User: The target is the immunity protein Imm2: MTEDRVTYGEIRAWFLGSYYSYCRGKLSDKSPWTEGESEVGYAYMELENSFDMPVEKLMLEVLTLVLSAGRSSKAVEKYHLDIISELLKEIDISSALAGLPSEEAAELRTDLKVLGLY

The starting design is an 88-residue minibinder: SNEILDELEDEIADRLVEVSNGKITKKEAEYYVRAYRDVMEKVFEVLEKNIDDEEKIKAKLKEFIVLAIIEGLDEDEILKIVKEYLNN

Here is the predicted structure of the unmutated complex.
Amino acid sequence: MTEDRVTYGEIRAWFLGSYYSYCRGKLSDKSPWTEGESEVGYAYMELENSFDMPVEKLMLEVLTLVLSAGRSSKAVEKYHLDIISELLKEIDISSALAGLPSEEAAELRTDLKVLGLY
Amino acid sequence: SNEILDELEDEIADRLVEVSNGKITKKEAEYYVRAYRDVMEKVFEVLEKNIDDEEKIKAKLKEFIVLAIIEGLDEDEILKIVKEYLNN
């Protein structure tokens, strides 16, 4: 039983929480520069070492790319895709999706399809 | 060479914070430098082949990688700029 695993929805909530917290900090500094890419990178860094299971790490990488779509340079995009490539040496996507509750699997499957990974 | 690049990563992160007037925090800068390490290696290779002065190589590498990160340039785009610099 993997009840200790963090779900895709929980990772998303934590990511967005960190993202909005960082955005709020920048606005209180009254900076004229607000950049969504930098806030996504901040949220990723807060979470990148928080997960032990390969499927949780994959979920974080997928989420980071989906949320940074259209904002990240190709070099940043490649950095995350390379991490995903390494994780997929341990993870079969079809098997991972089959092992998830149906609603969580549907969410992750949608995002994988957006990235061209499924 | 990897030791040189490791040494420069912190310097590049510091420069990113400085040139952004604090819009990029040190943690964010470290993330971007980590994401651009492959680009750094390619630019370093090109500079080494064309410049004999190690201090000049370091200074130019920092300038080019800071530019690439700030402008969101990929490897091909920054290498084009580097090669244009070297031909002048």

Where do the two meet?

Model: The binder lays its second helix across a mostly helical face of Imm2. In the middle, binder Y31, Y32 and A35 cover a patch that includes target G41, Y44, M45, V76, Y79 and H80. Around them, binder K27, R34 and D38 form salt bridges with target E46, E48 and K78, respectively. All structures and outcomes here are computed predictions, plausible but untested by experiment.

User: Each mutant is compared with the parent sequence, the best design up to that point. What does the swap Y36I do?

Model: It is predicted to be strongly deleterious. Binder Y36, on helix 2, rests against target A75 and hydrogen bonds to target S73. With isoleucine, the binder has no reliable placement, so there are no new contacts to read. A shorter, beta-branched side chain may be a poor substitute for the ring on this helix.

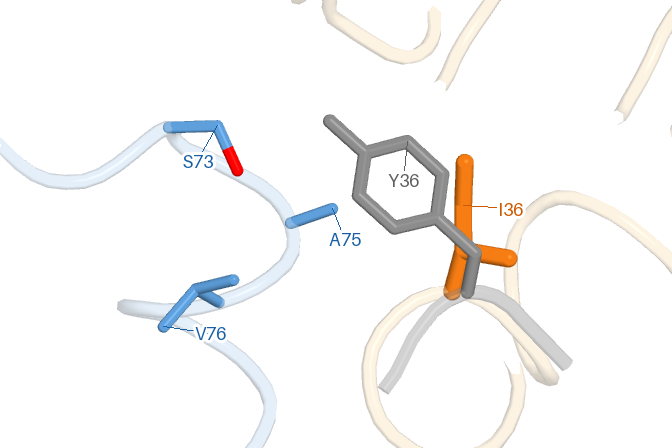
Y36I beside target S73, A75 and V76, with the old side chain in gray, the new one in orange and target residues in blue. Only one of the repeated predictions is pictured each time, with dashes for its possible hydrogen bonds; some don't hold up in repeat predictions, and the text doesn't count them.

User: What about Y31N together with A35W?

Model: The pair is predicted to be highly deleterious. In the parent sequence, binder Y31 lies against target G41, Y44, M45 and H80 and hydrogen bonds to that histidine, while binder A35 meets target V76 and Y79. The mutant yields no dependable complex. Losing a ring could leave a gap and adding one could cause crowding, but these effects cannot be separated here.

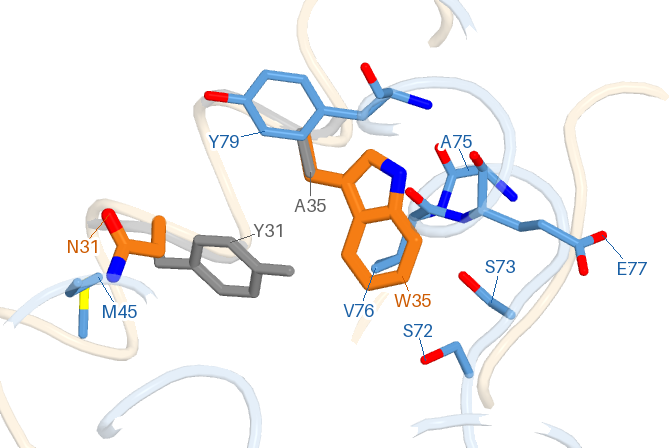
The Y31N and A35W mutant laid onto the parent sequence's pose, near target M45, V76 and Y79.

User: How does R34K fare?

Model: This swap is predicted to be neutral. Lysine at this helix 2 position keeps the salt bridge to target E48 and the contact with target Y79, giving up arginine's hydrogen bond to Y79. Elsewhere, binder K27 gains contact with target Y42, and binder Y32 with target S38. Either positive side chain seems to serve, and the parent sequence keeps R34.

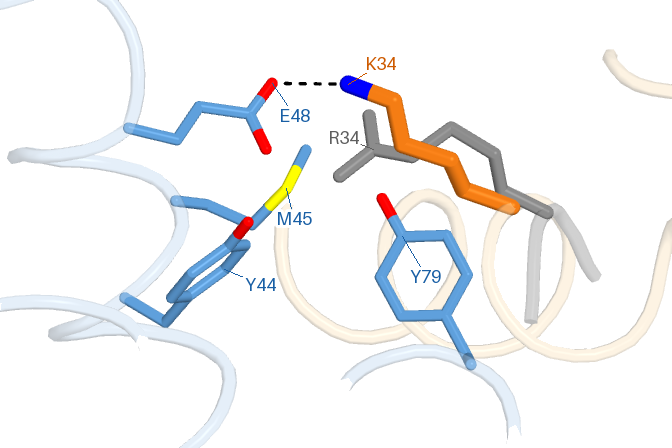
R34K with target Y44, M45, E48 and Y79.

User: And Y31D on its own?

Model: A large deleterious effect is predicted. The binder can no longer be placed with confidence. Aspartate probably cannot fill the space tyrosine occupies among target G41, Y44, M45 and H80, and burying a charge against a largely nonpolar surface is generally costly.

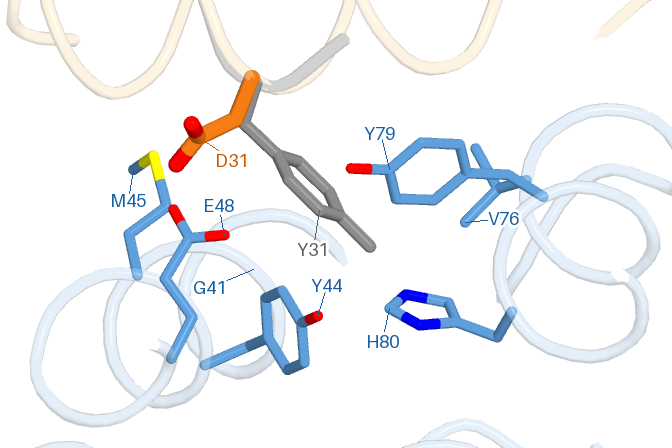
Y31D laid onto the parent sequence's pose, among target G41, Y44, M45 and H80.

User: What happens with G72K?

Model: It is predicted to be beneficial. Glycine in this binder loop only grazes target S73. Lysine lies against that serine and forms a salt bridge with target E37, so the gain plausibly comes from reaching an acidic group that glycine cannot engage. K72 joins the parent sequence.

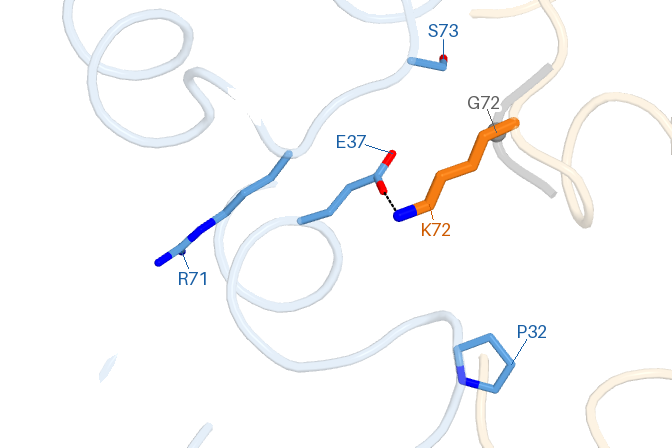
G72K with target P32, E37, R71 and S73.

User: What about K27V combined with I69M?

Model: Together they are predicted to be beneficial, and both carry forward. Binder K27, on helix 2, touches target Y42 and M45 and pairs with target E46, whereas valine keeps only the Y42 contact. Binder position 69, on helix 3, has no lasting target contact before or after.

Nearby, binder T25 gains a hydrogen bond to target Y22, and binder Y32 trades its hydrogen bond to the target S38 backbone for one to target E37. Binder E28 also comes near the like-charged target E39. The interface may be settling differently, but neither swap can take the credit alone.

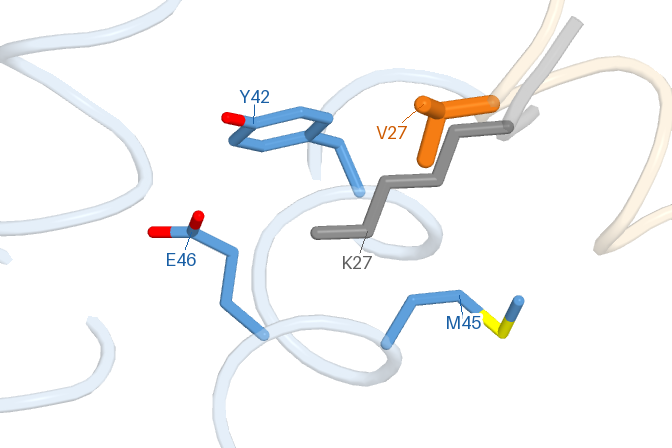
K27V with target Y42, M45 and E46.

User: What does Y31L do?

Model: The prediction is strongly deleterious. Binder Y31 now touches target V76 as well as its earlier partners, and replacing it leaves no trustworthy arrangement of the two proteins. Hydrophobicity alone appears insufficient, since leucine lacks both the flat ring and the hydroxyl that can bond to target H80.

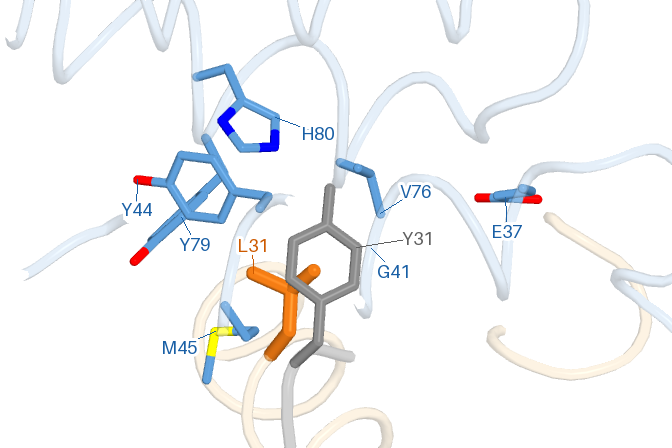
Y31L among target G41, Y44, M45, V76 and H80.

User: And V27G?

Model: This mutant is predicted to be deleterious. Valine sits against target Y42, while glycine only brushes target Y42 and M45. The likely cost is lost nonpolar contact, and glycine's flexibility may also loosen the start of helix 2. V27 stays.

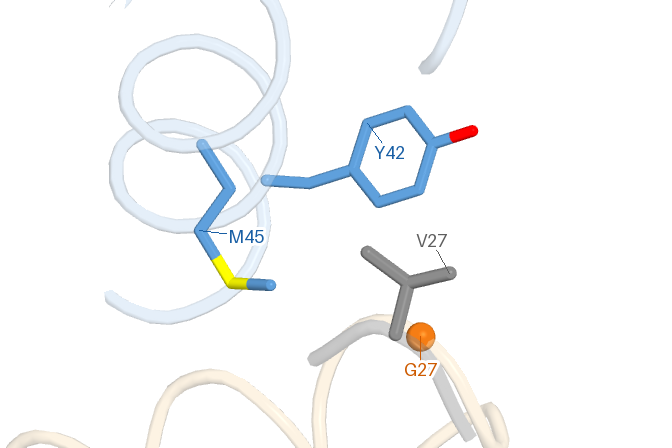
V27G beside target Y42 and M45.

User: How about A35Y?

Model: It is predicted to be severely deleterious. Alanine's methyl group fits against target V76 and Y79, and with tyrosine the binder finds no convincing position. The helix probably runs too close to the target here to admit a ring, which would also fit the earlier mutant containing A35W.

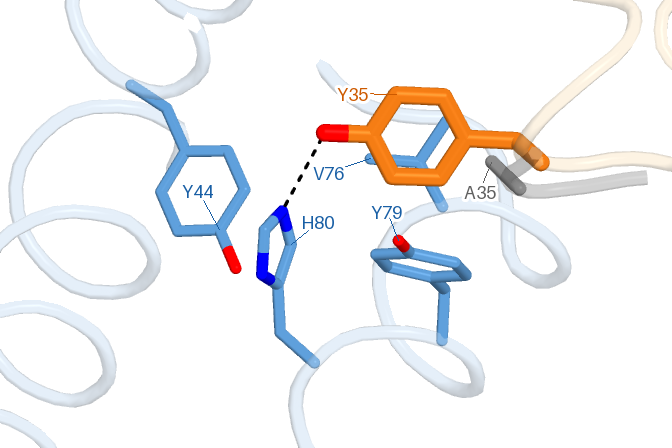
A35Y with target Y44, V76, Y79 and H80.

User: What comes of T25N?

Model: A beneficial effect is predicted. In the loop just before helix 2, asparagine preserves threonine's hydrogen bond to target Y22 and adds contact with target Y42. Binder V27 also gains contact with target M45, and binder E28 with target Y42. This suggests a snugger fit at that end of the helix, and N25 enters the parent sequence.

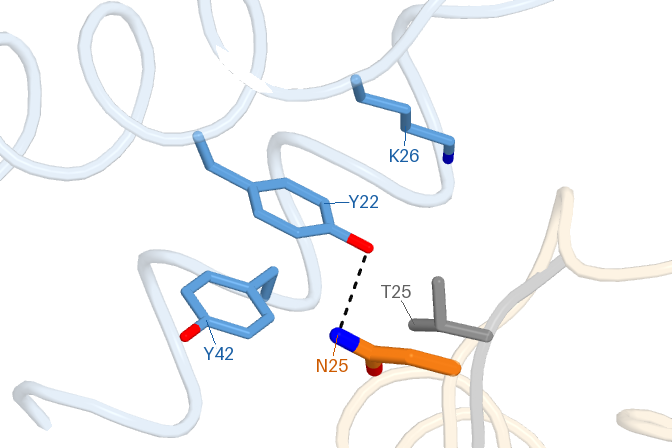
T25N with target Y22, K26 and Y42.

User: What about Y36R with L73H?

Model: This combination is predicted to be highly deleterious. In the parent sequence, binder Y36 meets target S73 and A75, while binder loop residue L73 has no stable target contact. The mutant's placement is too uncertain to interpret. Losing the ring is a reasonable suspect given Y36I, though L73H could also disturb the binder's own structure.

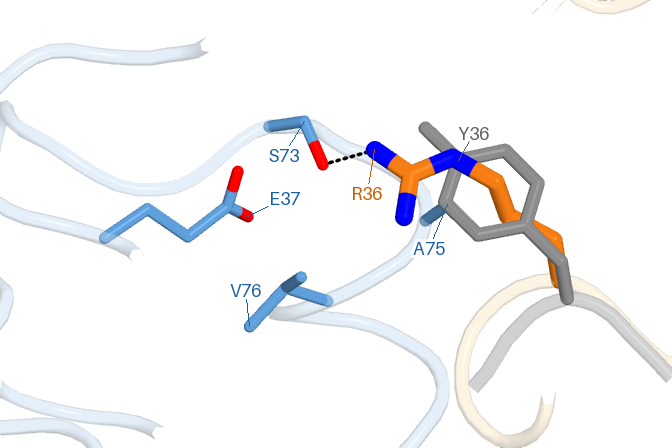
Y36R with target E37, S73, A75 and V76.

User: How does R34K fare in the current parent sequence?

Model: Again it is predicted to be neutral. Both side chains lie against target M45 and Y79 and form the salt bridge with target E48. Binder Y36 loses its hydrogen bond to target S73, apparently at little cost. R34 remains.

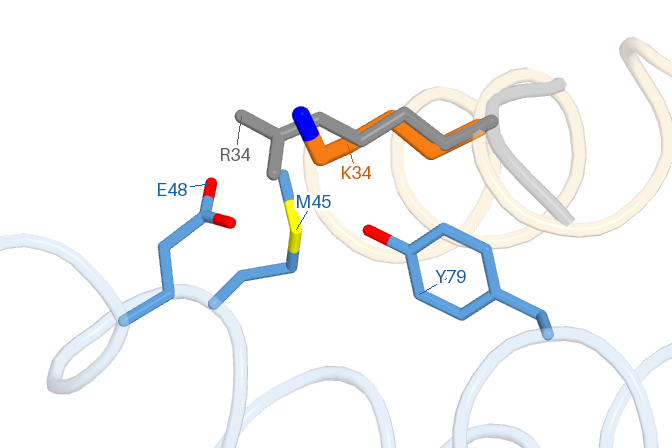
R34K beside target M45, E48 and Y79.

User: And R34Y?

Model: That swap is predicted to be strongly deleterious. Tyrosine still touches target M45 and Y79, but the salt bridge to target E48 disappears, as does the bond from binder Y36 to target S73. Because the neutral lysine mutant also loses the latter, the missing positive charge is the likelier cause.

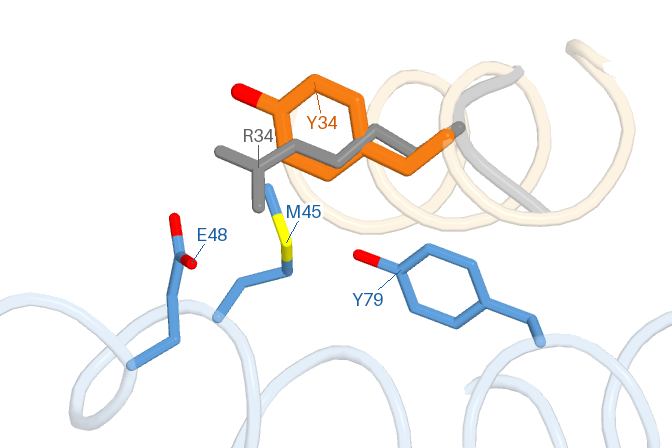
R34Y beside target M45, E48 and Y79.

User: What does K72R do?

Model: It is predicted to be beneficial. Arginine retains the salt bridge to target E37 and the contact with target S73, and adds a hydrogen bond to the backbone of target R71. Its broad guanidinium group can serve several partners at once, which may explain the gain even though binder Y36 loses its bond to target S73. R72 is carried forward.

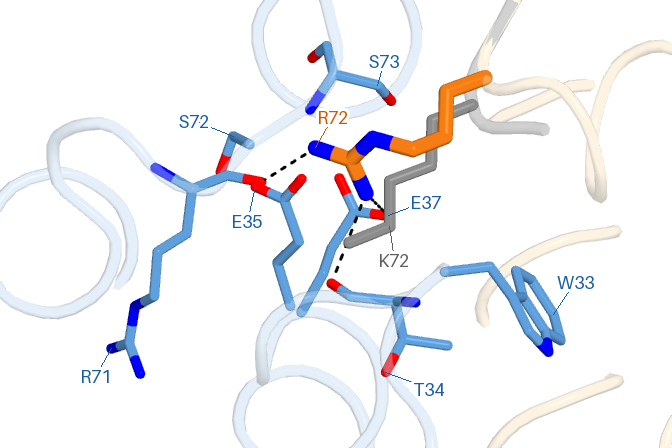
K72R with target W33, E37, R71 and S73.

User: What about D52E together with R72L?

Model: The predicted effect is deleterious and large. Leucine keeps contact with target S73 but forfeits the salt bridge to target E37 and the bond to the target R71 backbone. Binder Y36 regains its bond to target S73. Binder loop position 52 makes no persistent target contact in either form, so R72L is the likelier cause, although the pair does not isolate it.

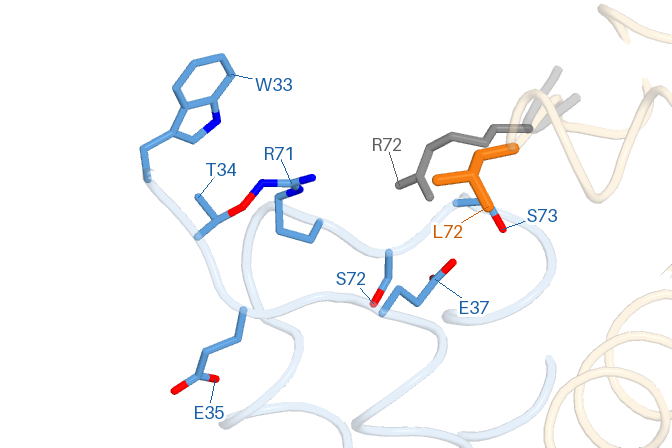
R72L with target W33, E37, R71 and S73.

User: How does N25L turn out?

Model: It is predicted to be highly deleterious. Leucine touches target Y22 but cannot hydrogen bond to it through its side chain, and both binder position 25 and binder E28 lose contact with target Y42. Threonine and asparagine each make the Y22 bond, suggesting that this position needs a polar group.

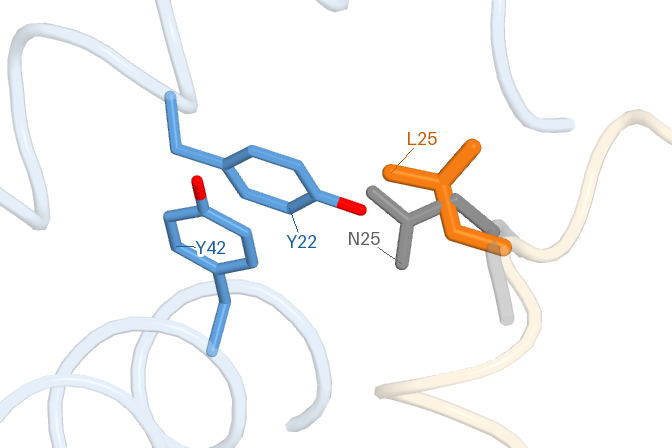
N25L beside target Y22 and Y42.

User: And R72M?

Model: Methionine is predicted to be deleterious here. It lies along target S72 and S73, without arginine's links to target E37 and the R71 backbone. The bond from binder Y36 to target S73 returns but does not appear to compensate. A long side chain seems to be no substitute for charge and hydrogen bonding, and R72 stays.

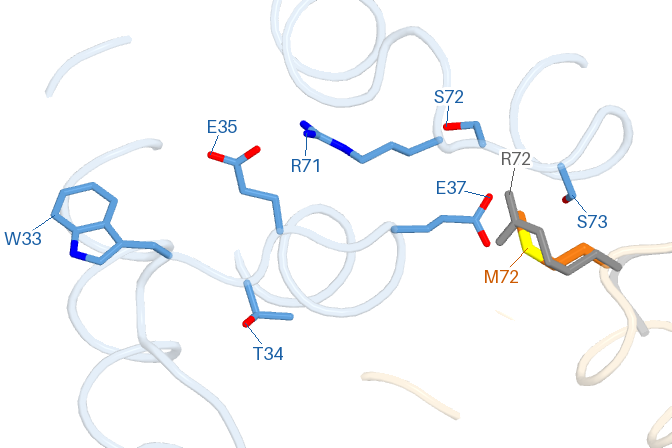
R72M with target E37, R71, S72 and S73.

User: What happens with K23E and Y31F?

Model: This mutant is predicted to be strongly deleterious. Binder loop residue K23 touches target S31, whereas glutamate there makes a backbone hydrogen bond to target K26. Phenylalanine keeps contact with target G41, Y44, M45 and V76 and adds Y79, but loses both the contact and the hydrogen bond with target H80. The tyrosine hydroxyl may therefore matter, though K23E could share the blame. Neither swap is kept.

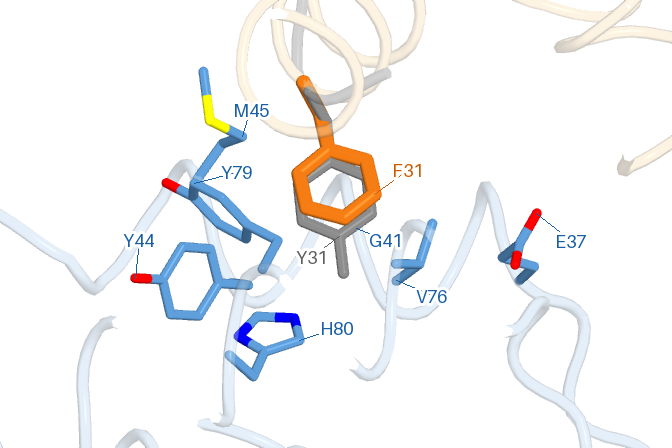
Y31F among target G41, Y44, M45, V76, Y79 and H80.

User: Which design comes out best overall?

Model: The best carries T25N, K27V, I69M and G72R: SNEILDELEDEIADRLVEVSNGKINKVEAEYYVRAYRDVMEKVFEVLEKNIDDEEKIKAKLKEFIVLAMIERLDEDEILKIVKEYLNN

Together these swaps are predicted to be strongly beneficial relative to the start, and the interface is modelled with confidence.

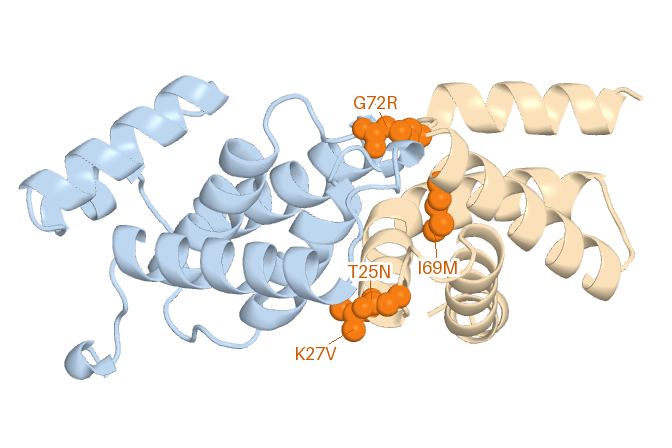
The whole final complex, with the target in pale blue, the binder in pale orange and side chains that differ from the start as orange spheres.

User: What does Imm2 want from a binder?

Model: The predictions favor a closely fitting helix with a polar anchor on either side. On the helix, they favor tyrosine at binder position 31, covering target G41, Y44, M45 and V76 and bonding to H80, and a small residue at 35 against target V76 and Y79. Position 34 does best with arginine or lysine facing target E48. Tyrosine is preferred at 36, apparently more for its ring against target A75 than for its hydrogen bond, and valine at 27 supplies contact with target Y42 and M45. Binder E28, Y32 and D38 also line the interface, but no swap tests them.

In the loops, the favored anchors are asparagine at binder position 25, bonding to target Y22, and a positive residue at 72, preferably arginine, reaching target E37 and the R71 backbone.

The predictions argue against replacing binder Y31 or Y36, putting a bulky ring at 35 or glycine at 27, removing the charge at 34 or 72, and making 25 nonpolar.